Substitutions in an antibody Fv against a toxin-antitoxin translational repressor

A lone tryptophan sat on a helix of the target, in a stretch where leucine, isoleucine and alanine were mixed with glutamate and lysine. The target was the cytotoxic translational repressor of a toxin-antitoxin stability system, and the binder was an antibody Fv. All structures and binding outcomes described here came from computation, and none was measured.

Target sequence: MHTVIETPAYLASAKDENVTEEERNEIVSFLASNPDAGDIMAGTGGARKLRFGGRGKGKSGGYRIITFYADEDIPVFLLDIYRKDTQANLSKAERNELRKILTALPQAWRESVSKQVKKLRSRK

Starting Fv: VH: EVQLVESGGGLVQPGGSLRLSCATSGFTNKPGRMSWVRQPPGKALEWLGFIFHRVFFSTTEYSASVKGRFSISRDNSQSILYLQMNTLRAEDSATYYCARSHFFLPDEFYWGQGTSVTVSS VL: DIVMTQSPSSLAVSAGEKVTMSCKSSQSFLDQGLQMFTVAWYQQKPGQSPKLLIYWAWSRYSGVPDRFTGSGSGTDFTLTINGVQAEDLAVYYCKQYDYGITFGGGTKLELK

Predicted starting complex, target first:
């Protein structure tokens, strides 16, 4: 079971799409057990696009979720969410910028976690 | 190329109204968050609000300083962002910028050049 | 009601010197090290609109020189310019996002 991180941009998109708290919890639970779900988006450094919530589910319909999962010690990051009838294509420039970010994210995350662990241990 | 161009600034009396426009071009993907930010002469940047836009609906949020007086909207084509400013006060005098983020980051990656608003009797 | 406090409010240095400026948030809104996703730094040269330098506390935007380095965690963030150049004359703003957006008061960089 993997840690799932809802990034600030993901949370903003979820609010804008009227994603309920229950739906957010379902998405997090699914990705915690299936961290490599979805299809690799070419040129992004490993972002994945996941379909969630299938056709015919009332007003919520289906969602597309953009995720990143690099390694077993790295959380699954939720980057964006939108309804399936919303077309989103990344430009070449945006793919390149995302590749830069995602290539560096595992190391940045490991460094951030190391600092937080040291802080918590110093309190004991 | 990505461009944002603000227009509609000018001189207005206290209590008046003004509508600013931000024309956008060069974007080929879904819109990210779009914001209005102002800067009084010689002072710091102040975020005013954003719109996060999807095909069928959008969500807006405002700073406490302008909530209830200002509103943000977009045209049907999604290429023009508006700031409606009502009940203007002297402290609303500033350069007003529009800005746009990427779809996955809330930070303002693209900025316009600004339009000046002066509220004076 | 987030307050972003930048220090110093201004500083003057000679070209080639190392500059460090601070940005502190009145509150931390993030668990598990998420604060890095909410912090950005902007450069505003005289008469110009702001330009993004750093996002996610440490990531340089495309075209930003390597002399600009962002760091920090929790409520404390820094921007470092390693080898200041003449074109770096500007006001530098930090920003934090937690649904709403708050800018710091700015740090004005002047060259001697």

Binder residues are marked heavy or light, and all others belong to the target. Numbering is sequential along each chain and follows no antibody scheme. Each variant was made from, and compared with, the best design up to that point, called the reference.

1. Light F37Y added a hydroxyl to a CDR-L1 ring that rested against target P8 and F77. The substitution was expected to weaken binding greatly, and the starting design remained the reference. The variant could not be placed reliably on the target, so its contacts were unknown. One possible reason is that a hydroxyl is costly to bury among nonpolar side chains that offer no hydrogen bond in return.

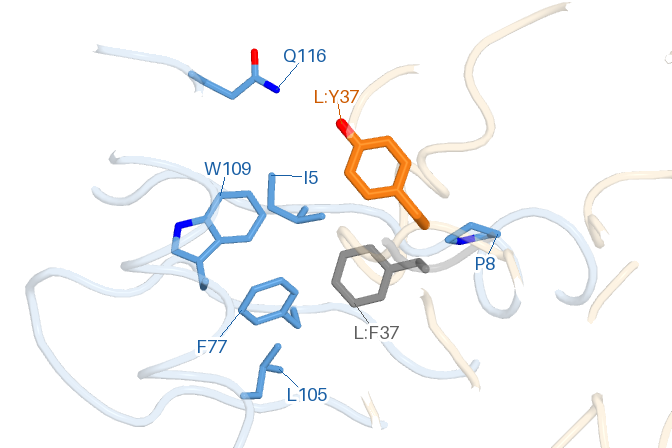
Light F37Y laid onto the reference pose, with the old side chain in gray, the new one in orange and target residues, including P8, F77 and W109, in blue. Here and below, any dashes link polar atoms that lie close in one sampled model; some don't hold up in repeat predictions, and the text doesn't count them.

2. Heavy F103I put a branched aliphatic side chain in CDR-H3, where phenylalanine had packed against target D80 and L90. Following this substitution, the Fv was predicted to bind much more weakly, and it was dropped. No dependable model of the complex emerged. Isoleucine is shorter and branches close to the backbone, so it may have lacked the reach and flat surface of the ring.

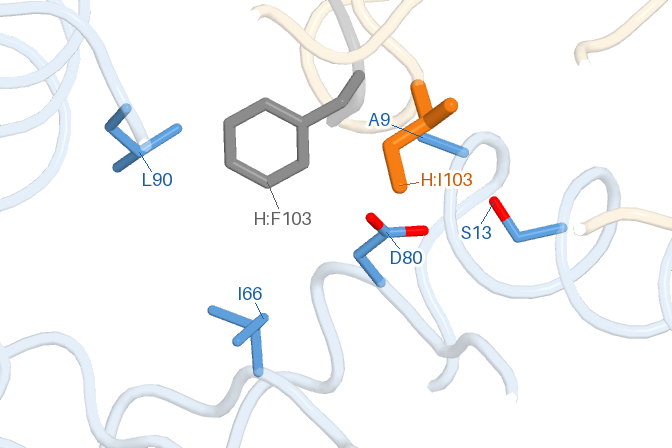
Heavy F103I superimposed on the reference pose, near target A9, S13, I66, D80 and L90.

3. Light Y61H exchanged a CDR-L2 tyrosine that lay against target E97 for histidine. Taken on its own, it appeared to disfavor predicted binding strongly, and tyrosine stayed. The binding geometry became uncertain. The smaller, more polar ring perhaps covered the glutamate side chain less well.

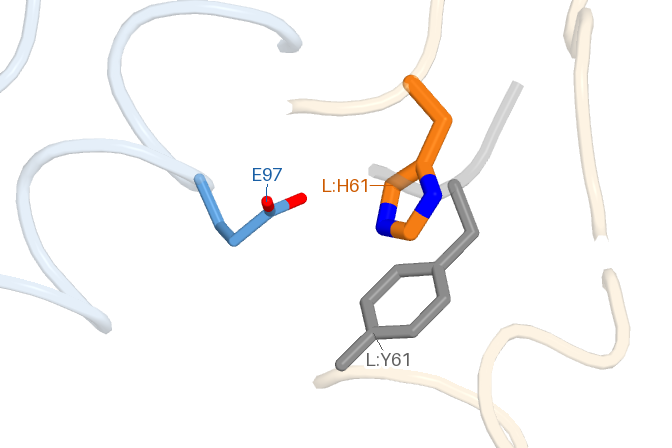
Light Y61H beside target E97.

4. Heavy R33S removed a long, positively charged CDR-H1 side chain that only grazed target A12. The prediction marked this variant as probably a much worse binder, and it was set aside. It had no trustworthy pose, and so faint an original contact did not explain so large a loss. Arginine might have supported the neighboring loops or contributed through its charge.

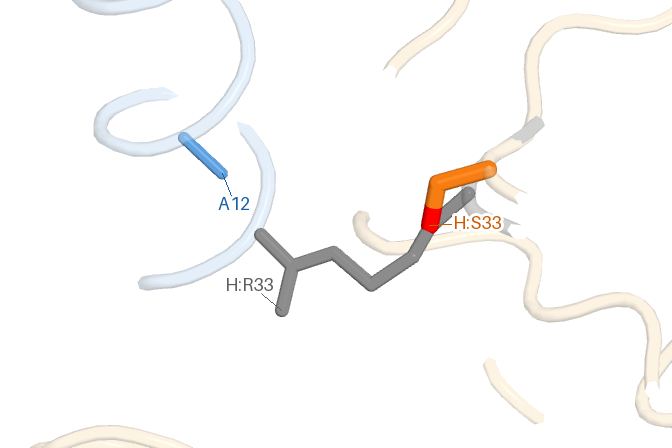
Heavy R33S overlaid on the reference pose, with target A12.

5. Light G33A and light F37Y came together in CDR-L1, where the glycine had brushed target W109 and the phenylalanine had contacted P8 and F77. Predicted affinity went sharply down, and neither substitution was kept. No reliable arrangement of the complex was found. Because light F37Y had already done similar damage alone, the alanine could not be judged, beyond its failure to rescue the tyrosine.

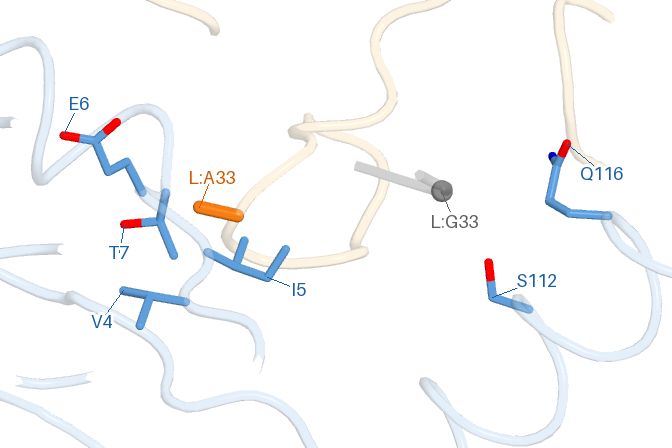
Light G33A placed on the reference pose, with target I5, E6, T7, S112 and Q116 among the residues drawn.

6. Light Y55Q replaced a framework tyrosine that hydrogen-bonded to target E97 and packed against I101. This was expected to weaken binding severely, so the starting design was still the reference. The new contacts could not be assigned with confidence. Glutamine can form hydrogen bonds, but it probably could not also supply the broad nonpolar face that the ring had offered I101.

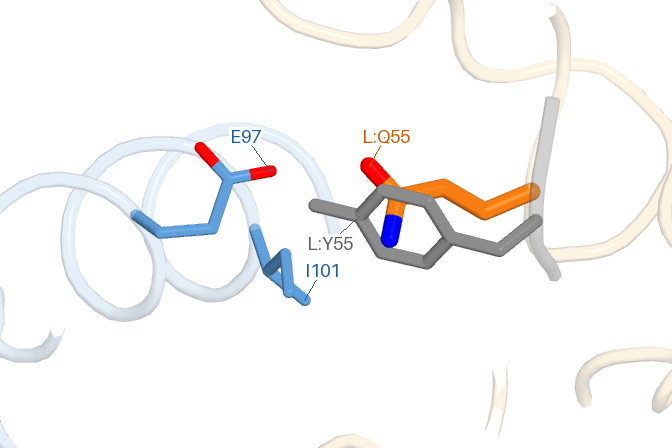
Light Y55Q laid onto the reference pose, next to target E97 and I101.

7. Heavy F56K introduced a positive charge in CDR-H2, at a phenylalanine that scarcely reached target D85. With this substitution, the Fv bound more strongly in the model, and the variant became the reference. Lysine also made only marginal contact with D85, but the Fv shifted: heavy V55 now packed against target Q87, heavy H102 against E97 and heavy F104 against L79. The gain may have come from that repositioning, or from having a water-compatible, positive side chain near an acidic one. No salt bridge to D85 was seen.

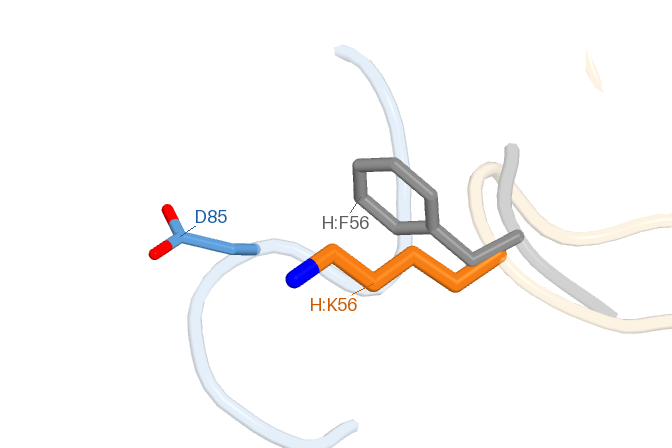
Heavy F56K near target D85, with the previous binder laid onto the new pose.

8. Heavy H102M, made with heavy K56 in place, changed a CDR-H3 histidine that sat against target E97 and L98. On its own, the substitution appeared to favor computed binding, and it was carried into the new reference. Methionine kept the E97 contact as the pose moved again. The backbone of heavy T28 gained a hydrogen bond to target E94, heavy F52 met A12 and heavy F103 met E94. In exchange, heavy V55 left T86 and Q87, and heavy F103 left D80. A flexible, nonpolar side chain plausibly let the heavy chain settle better against the helix carrying E94 and E97.

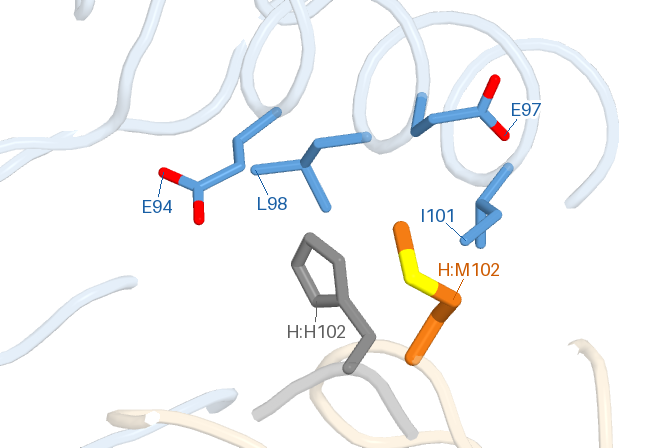
Heavy H102M with target E94, E97, L98 and I101.

9. Heavy F104L trimmed a CDR-H3 ring nestled among target L79, I101 and L102. By prediction this was probably a far worse binder, and phenylalanine was retained. Leucine touched L79 and L98 in a shifted pose. Heavy F52 moved from target A12 to D16, heavy R54 hydrogen-bonded to Q87 and heavy V55 reached T86. Meanwhile, the heavy T28 backbone lost its bond to E94 and heavy F103 came off E97. Hydrophobic character alone seemed insufficient here, suggesting that the size and shape of the ring mattered.

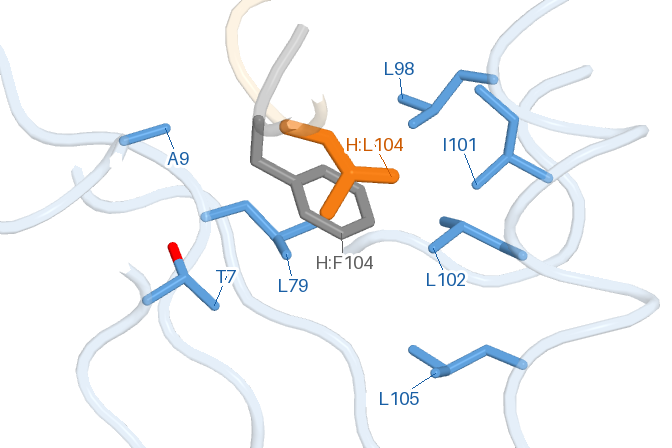
Heavy F104L among target residues including L79, L98, I101, L102 and L105.

10. Heavy F57L altered a CDR-H2 phenylalanine that leaned on target D16. Modelled affinity went down, and the reference was unchanged. Leucine only skimmed target E17. As the Fv moved, heavy P31 met Q87, heavy F52 met D16 and heavy V55 formed a backbone-to-backbone hydrogen bond with T86. However, heavy T28 lost its hydrogen bonding to E94 and heavy F104 lost I101. Those losses along the helix may have outweighed the gains elsewhere.

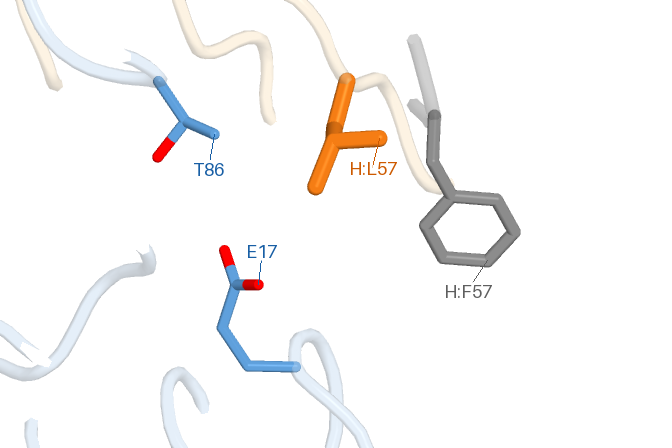
Heavy F57L near target E17 and T86, with the reference superimposed on the new pose.

11. Heavy K56Y and heavy F57R changed adjacent CDR-H2 positions. In the reference, the lysine had no consistent target contact and the phenylalanine lay against D16. The pair was expected to leave binding about as it was, and it was not adopted. Tyrosine packed against target T86, while arginine hydrogen-bonded to the D16 backbone and formed a salt bridge with E17. The pose shifted, bringing heavy V55 to T86, heavy F104 to L98 and light F37 to T7. It also broke the heavy T28 backbone bond to E94 and separated heavy M102 from E97 and heavy F104 from I101. The attractive new interactions were apparently offset by those given up.

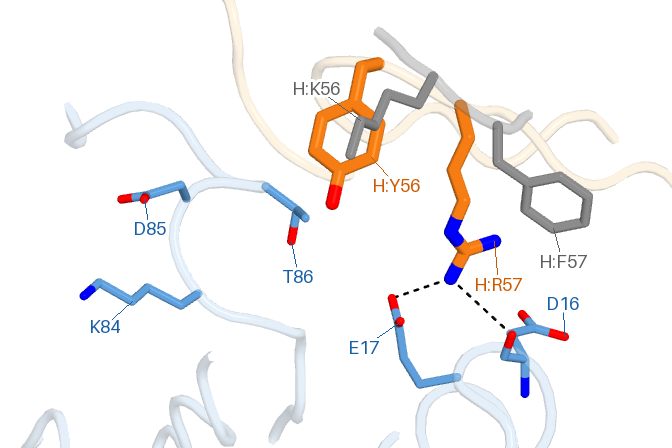
Heavy K56Y and F57R with target D16, E17, K84, D85 and T86, the reference being laid onto the new pose.

12. Light L34P and light S59D were combined. The CDR-L1 leucine had packed against target T7 and P8, and the CDR-L2 serine had lightly touched A104 and A108. Following both substitutions, the Fv was predicted to bind more weakly, and neither went forward. Proline contacted target I5, and aspartate just reached I101. In the altered pose, heavy P31 and R54 engaged Q87 and heavy V55 bonded to the T86 backbone, but heavy T28 lost its bonds to E94 and heavy F52 left A12. Either a constrained loop or a charge near nonpolar surface could have been responsible, and this variant did not separate them.

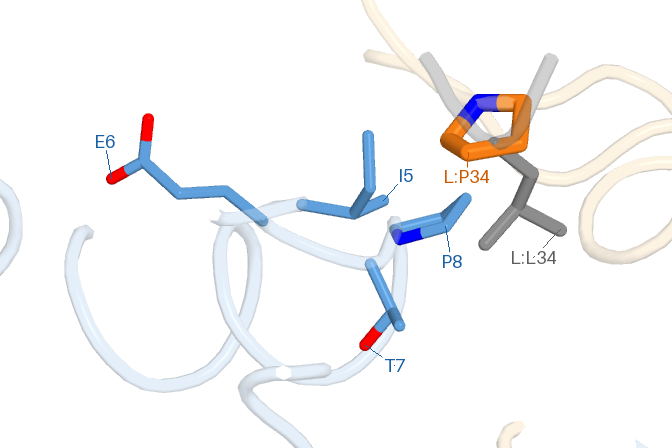
Light L34P beside target I5, E6, T7 and P8.

13. Heavy F104S placed a small polar residue where the CDR-H3 ring had contacted target L79, I101 and L102. Taken alone, it appeared to disfavor binding in the model, so the reference stood. Serine hydrogen-bonded to the L79 backbone and touched D80. With the accompanying shift, heavy P31, V55 and F57 picked up target Q87, T86 and E17, respectively, while heavy F52 lost A12 and heavy F103 lost E94 and E97. The new hydrogen bond might explain why serine cost less than leucine, but neither seemed able to replace the ring's packing.

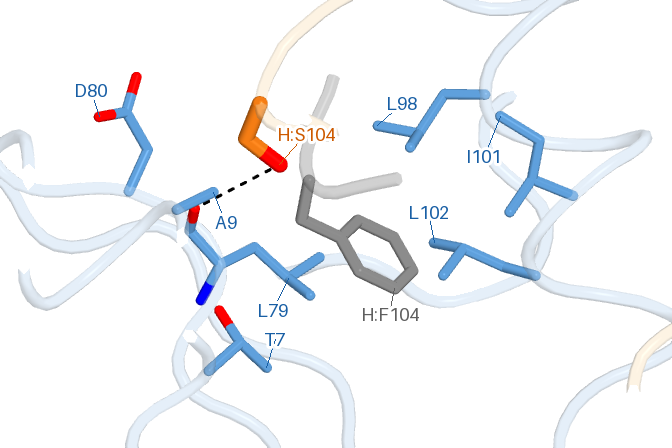
Heavy F104S with target residues including L79, D80, L98, I101 and L102.

14. Heavy H53R and heavy F57S both fell in CDR-H2, where the histidine had no lasting target contact and the phenylalanine rested on D16. The prediction made this probably a better binder, and it became the reference. Arginine likewise had no steady partner, and serine only grazed target K15, so these contacts did not explain the gain. Added positive charge or a change in loop shape might have helped, but neither substitution was tested alone and neither could take the credit.

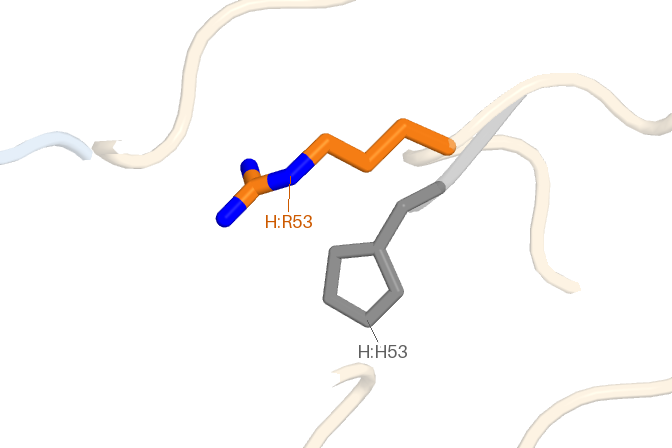
Heavy H53R, with no target residue close enough to be drawn.

Variant 14 was the best design overall, carrying heavy H53R, F56K, F57S and H102M with the original light chain. It was predicted to bind far better than the starting Fv, and its interface was modelled with confidence.

Final Fv: VH: EVQLVESGGGLVQPGGSLRLSCATSGFTNKPGRMSWVRQPPGKALEWLGFIFRRVKSSTTEYSASVKGRFSISRDNSQSILYLQMNTLRAEDSATYYCARSMFFLPDEFYWGQGTSVTVSS VL: DIVMTQSPSSLAVSAGEKVTMSCKSSQSFLDQGLQMFTVAWYQQKPGQSPKLLIYWAWSRYSGVPDRFTGSGSGTDFTLTINGVQAEDLAVYYCKQYDYGITFGGGTKLELK

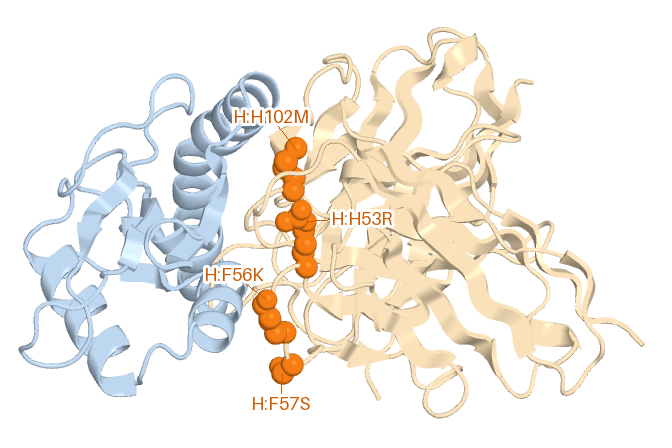
The whole final complex, with the target in pale blue, the binder in pale orange and the side chains changed by heavy H53R, F56K, F57S and H102M as orange spheres.

Overall, the predictions favored large nonpolar side chains in CDR-H3, gathered around target I101. In the final model, heavy F103 covered L90, E94, E97, L98 and I101, while heavy F104 lay against L79, I101, L102 and L105. Both positions preferred phenylalanine to the smaller residues tried. Methionine was favored over histidine at heavy 102, and it joined heavy L105 and F109 against I101.

The light chain continued along the helix, with light W56 on target I101, A104, L105 and A108, light M36 on A108 and W109, and light W58 on E111, S112 and K115. Polar contacts completed the site: heavy T28 bonded to target E94, light Y61 to E97, light S62 to K100 and heavy R54 to S13 and D80. Of these binder positions only light 61 was varied, so the others were supported by the modelled structure alone.

In CDR-H2, the predictions favored lysine at heavy 56 and the pairing of heavy R53 with S57, although these made little direct contact. They argued against shrinking the CDR-H3 rings and, at least in the starting design, against light F37Y, light Y55Q, light Y61H and heavy R33S. They also gave no advantage to poses that gained contacts around target T86 and Q87 while giving up contacts with E94, E97 or I101.